Designing a minibinder against ribosomal RNA large subunit methyltransferase H

A glutamate sits among leucines and aromatic rings on this target's surface, placing a negative charge in a largely hydrophobic site. The target is ribosomal RNA large subunit methyltransferase H from Lentisphaerota, possibly a single domain of it, and the binder has 63 residues. All structures and binding effects described here are computed, and none is measured.

Target sequence: MLIKLVLVGRLKDRAMQARCDEFAKWLSPYAKLEVVELPDSTVAKEGLAILKSLGRERNAAVVVLSEEGREFTSVQFAEKLGSYDRKIVFVIGGPYGLAPEVKQRADLLWSLSKLTFTHELARLLLFEQLFRATNILHGGSYHNP

Starting binder: SRRKAQKEMLRGFEEILEIYLRLIEKHAGDSPSDVKMREFLKKNHKKTKEFYEQLKKFFKENQ

On the binder's first helix, M9 and F13 lie against target W26 and F131, while Y20 hydrogen-bonds to that glutamate, E128. The second helix runs from target L115 past R132. Each candidate is built from and compared with the reference, the best design so far. Its changes carry forward only if it becomes the reference.

What do M37I and F40V do to the starting design?

Prediction: The candidate ranks far lower. In the reference's second helix, M37 touches target F117, and F40 covers target S113, L115 and L125. The shorter, branched replacements may leave this patch unfilled, but the candidate cannot be placed reliably on the target.

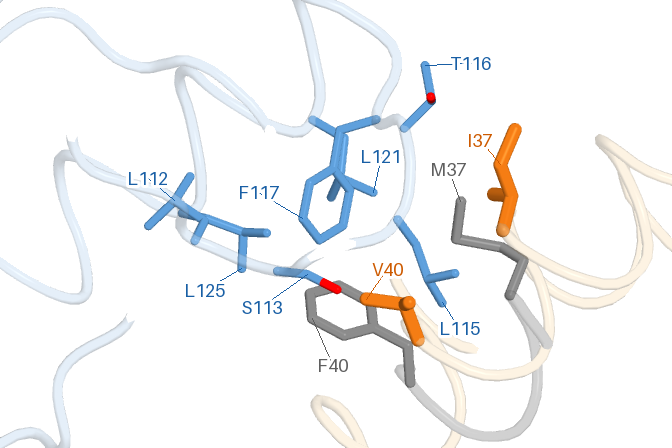
M37I and F40V near target L115, F117 and L125, with old side chains gray, new ones orange and target residues blue. The close-ups each come from a single predicted structure, whose polar contacts are dashed; the text goes by what most predictions agree on, which may be fewer bonds.

How does a candidate with M9K and L23V fare?

Prediction: It is expected to be a much weaker binder, and its placement is uncertain. On the first helix, M9 nestles among target W26, F131 and Y142, and L23 meets target M16. Burying a charge and shortening a hydrophobic contact could both be costly.

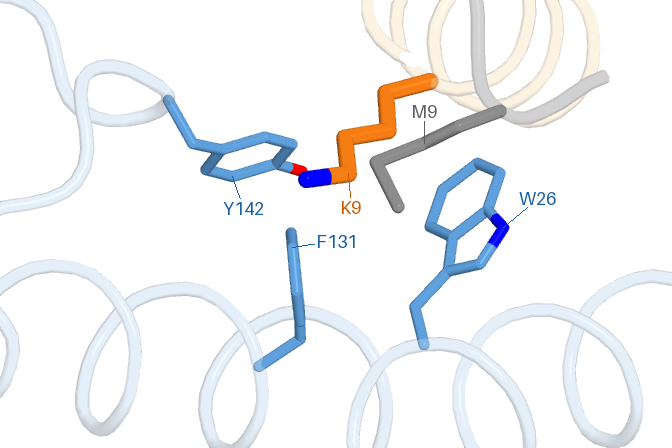
M9K beside target W26, F131 and Y142.

What follows from Q6N and F40W?

Prediction: The ranking is essentially unchanged, so the reference stays. Binder position 6 makes no lasting contact either way. W40 keeps the phenylalanine's partners, adds target F117 and hydrogen-bonds to target S113, yet these extra contacts bring no evident gain.

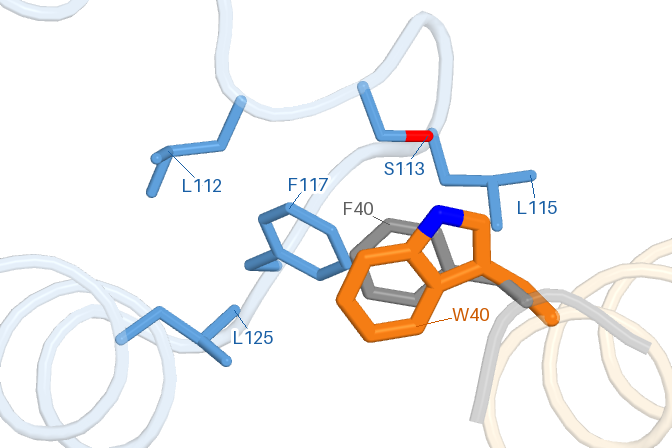
F40W beside target S113, L115, F117 and L125.

What if F40W comes with N44Y?

Prediction: The modelled interface improves greatly, and this candidate becomes the reference. On the second helix, N44 only grazes target L125, whereas Y44 rests against target L125 and E128 and hydrogen-bonds to E128 and Q129. W40 again reaches target F117, while binder E8, Y20 and L23 gain target K25, L124 and L121, respectively. Tyrosine's ring and hydroxyl plausibly suit this mixed surface, though the gain may need both changes.

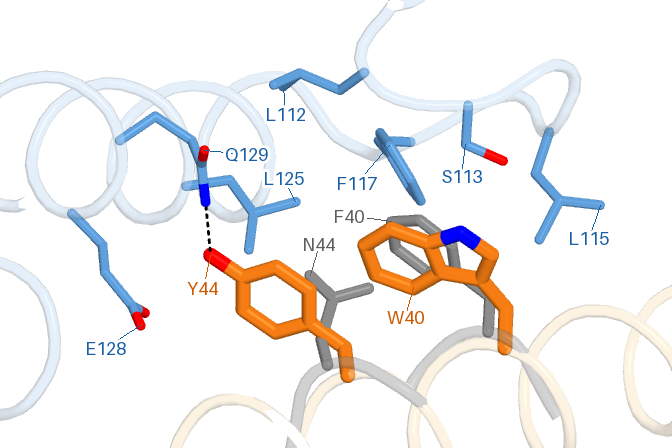
F40W and N44Y with target F117, L125, E128 and Q129.

How do R2K and W40F affect this reference?

Prediction: The candidate ranks lower. Binder position 2 has no steady partner, and F40 touches the same target residues as W40. Elsewhere, salt bridges to target K25 and D13 disappear, as does the contact with target L121. The larger ring may help seat the whole binder.

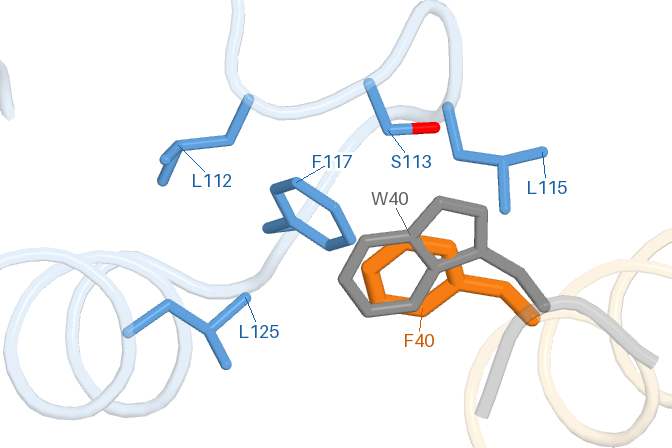
W40F near target S113, L115, F117 and L125.

What is the effect of E8V with R22N?

Prediction: The pair is predicted to destabilize the complex. On the first helix, E8 and R22 form salt bridges with target K25 and D13. V8 merely brushes target E22 and W26, and N22 finds no partner, so lost charge pairing may be the cause.

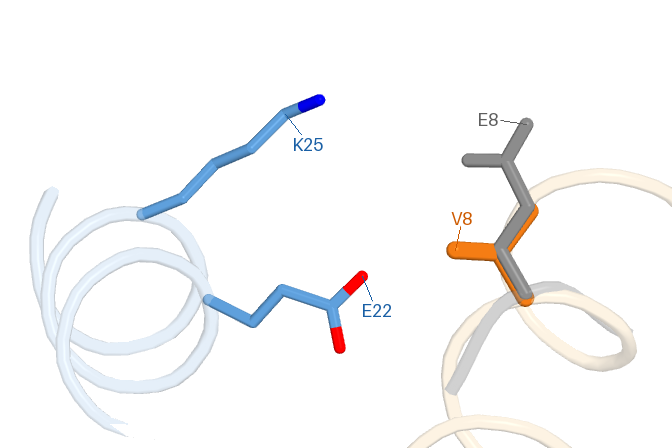
E8V beside target E22 and K25.

Where do W40M and F51Q leave the design?

Prediction: It underperforms badly in silico, with no dependable binding arrangement. W40 covers the patch around target F117, and F51, farther along the second helix, meets target F131, R132 and Y142. Flexible methionine and polar glutamine probably cannot replace both broad rings.

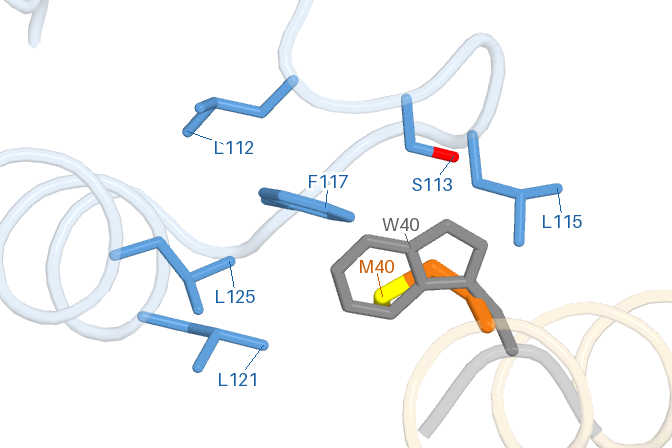
W40M among target L115, F117 and L125.

What happens with E15N and F59W?

Prediction: The modelled interface deteriorates sharply. Binder N15 still touches target R19 but loses the salt bridge that E15 makes. F59 skims target Y142, while W59 holds no contact. The lost charge is a plausible cause, although binder L23 and K47 also lose contacts.

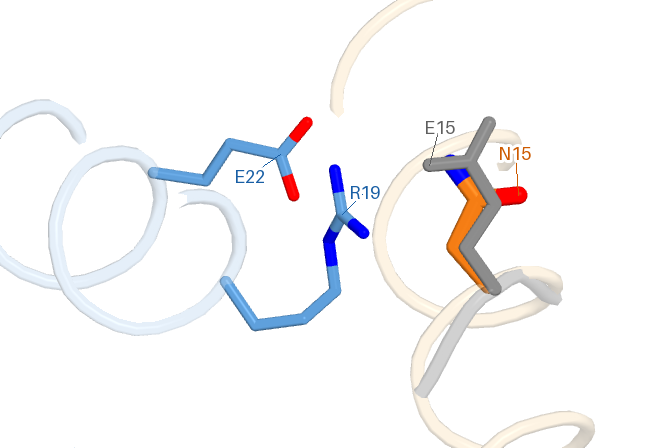
E15N beside target R19 and E22.

How does the combination of A28S and Y44R compare?

Prediction: It ranks far lower. Binder position 28, in the loop, engages nothing steadily. R44 keeps target L125 and forms a salt bridge with target E128, but gives up the bond to Q129 and approaches the target's positive R132. Repulsion and the missing ring probably outweigh the new pairing.

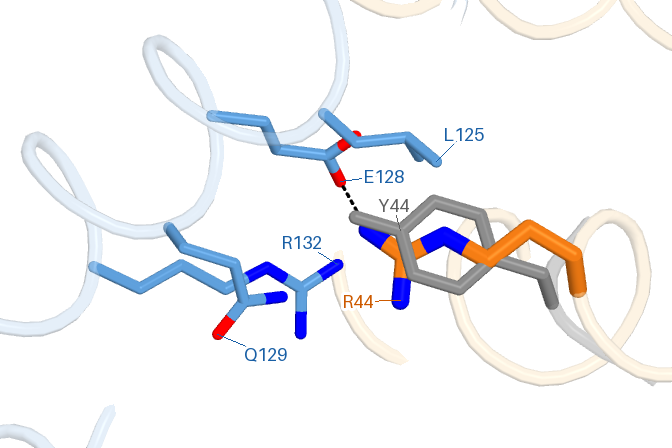
Y44R with target L125, E128, Q129 and R132.

What comes of L23H and F58D?

Prediction: Much weaker binding is expected. Binder H23 retains target M16 but loses L121. Near the second helix's end, F58 lies against target S141 and Y142, and D58 holds neither. Both changes appear to trade useful packing for polarity.

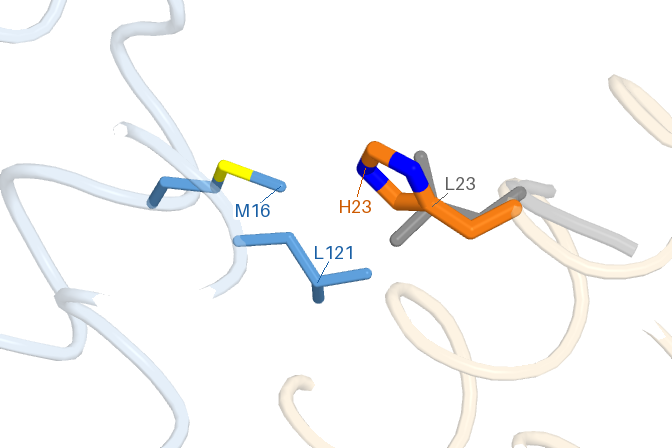
L23H beside target M16 and L121.

How does the binder respond to Y20A and K47S?

Prediction: It ranks far below the reference and cannot be positioned with confidence. Y20 lies on target L124 and L125 and bonds to E128, while K47 has a backbone hydrogen bond with target R132. Alanine probably leaves a cavity and removes a partner for the glutamate.

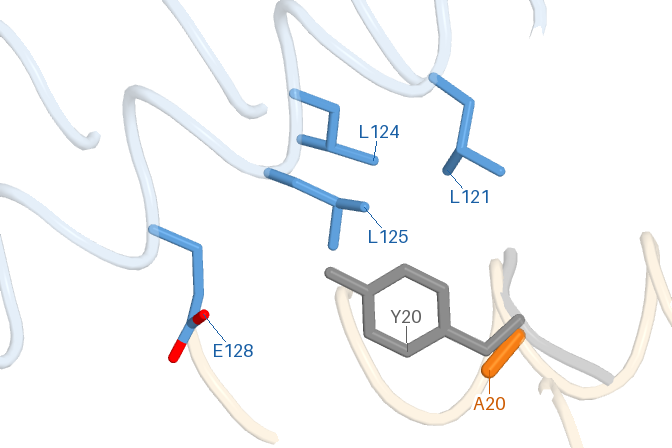
Y20A near target L124, L125 and E128.

What if K47S comes with T48S?

Prediction: The candidate outperforms the reference in silico and replaces it. On the second helix, S47 hydrogen-bonds to target R132, and S48 keeps threonine's bond to target E128 while adding one to R132. Small hydroxyl groups seem to fit these charged residues, and removing lysine may ease repulsion, but neither change is isolated. Binder I16 gains target W26. The salt bridges to target K25 and D13 vanish, suggesting they are dispensable here.

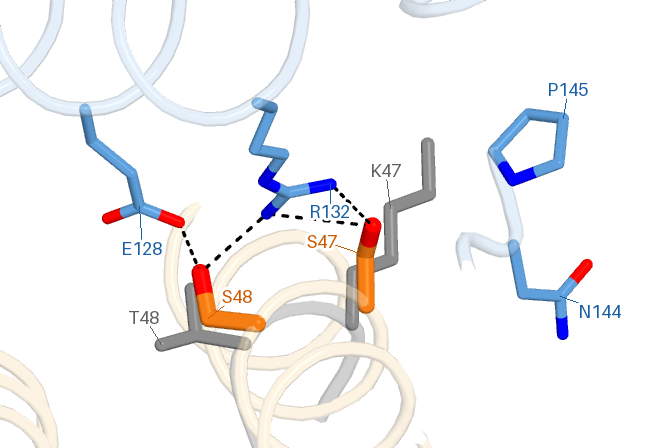
K47S and T48S beside target E128 and R132.

What results from F51S and L55M?

Prediction: The modelled interface deteriorates. Binder S51 loses target F131 and only skims R132 and Y142. M55 adds target F131 to leucine's contact with Y142, apparently too little to replace the ring. Binder M9 and F13 also lose some packing.

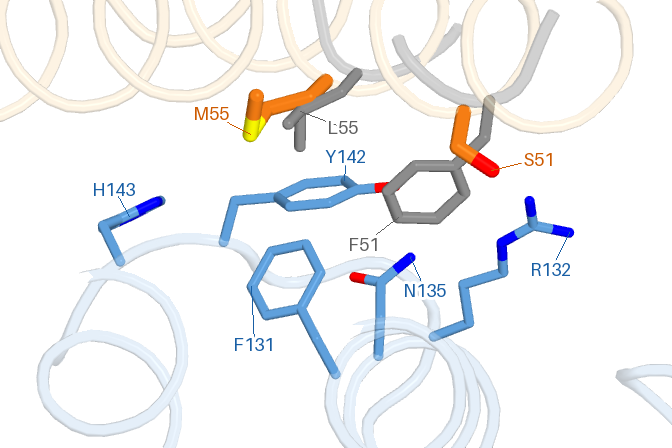
F51S and L55M with target F131, R132 and Y142.

Where does a candidate with E15D and Y44K rank?

Prediction: It ranks much lower. The shorter D15 loses the salt bridge to target R19. K44, like arginine earlier, pairs with target E128 but sits near the like-charged R132, and binder S48 loses its bond to that arginine. Either change could be responsible.

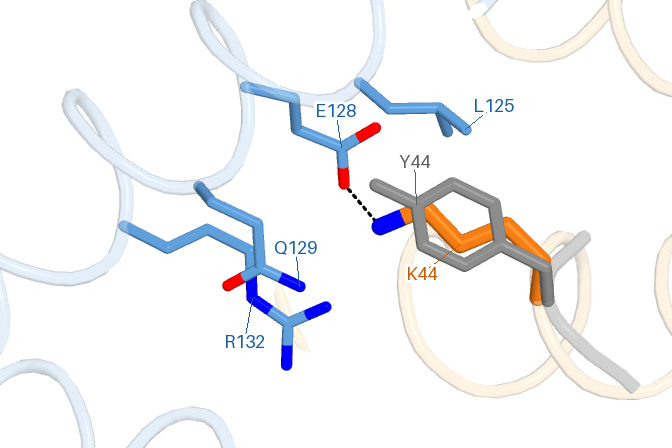
Y44K with target L125, E128, Q129 and R132.

What about E15D with F58Y?

Prediction: These changes are predicted to destabilize the complex greatly. D15 again touches target R19 without a salt bridge, while Y58 leaves target Y142 for G140, S141 and H143. The recurrence suggests that reach matters at binder position 15, although E15D is never tested alone.

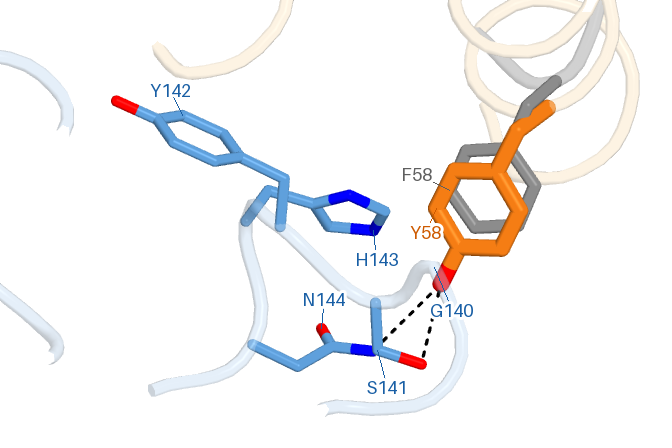
F58Y near target G140, S141, Y142 and H143.

How do R22F and W40H perform together?

Prediction: They underperform severely in silico, giving no trustworthy placement. In this reference, R22 only brushes target A15, whereas W40 bonds to target S113 and covers L115, F117 and L125. The smaller, more polar histidine is the likelier cause, though F22 may contribute.

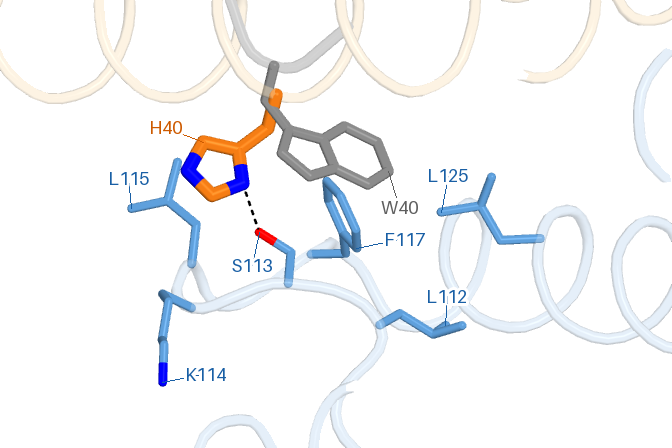
W40H among target S113, L115, F117 and L125.

The best design overall carries F40W, N44Y, K47S and T48S. It ranks far higher than the start, and its interface is predicted with confidence.

Final binder: SRRKAQKEMLRGFEEILEIYLRLIEKHAGDSPSDVKMREWLKKYHKSSKEFYEQLKKFFKENQ

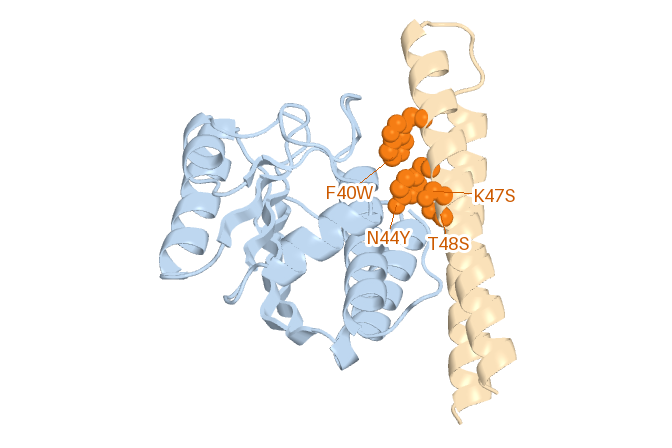
The final complex, with the target pale blue, the binder pale orange and side chains that differ from the start as orange spheres.

The predictions favor a binder that covers the target's hydrophobic surface and offers hydroxyl groups to the charges within it. At the centre, tyrosines at binder positions 20 and 44 cover target L125 and bond to E128, while serines at 47 and 48 engage target R132. Around them, the favored design keeps hydrophobic side chains at 9, 13, 16, 19, 23 and 37, and phenylalanines at 51 and 58. Tryptophan is preferred at 40 once Y44 is present, and glutamate at 15 reaches target R19.

Because the changes come in pairs, these preferences are inferences. The predictions argue against a positive charge at 44, shorter side chains at 15, 20 or 40, and polar replacements at 9, 23, 51 or 58.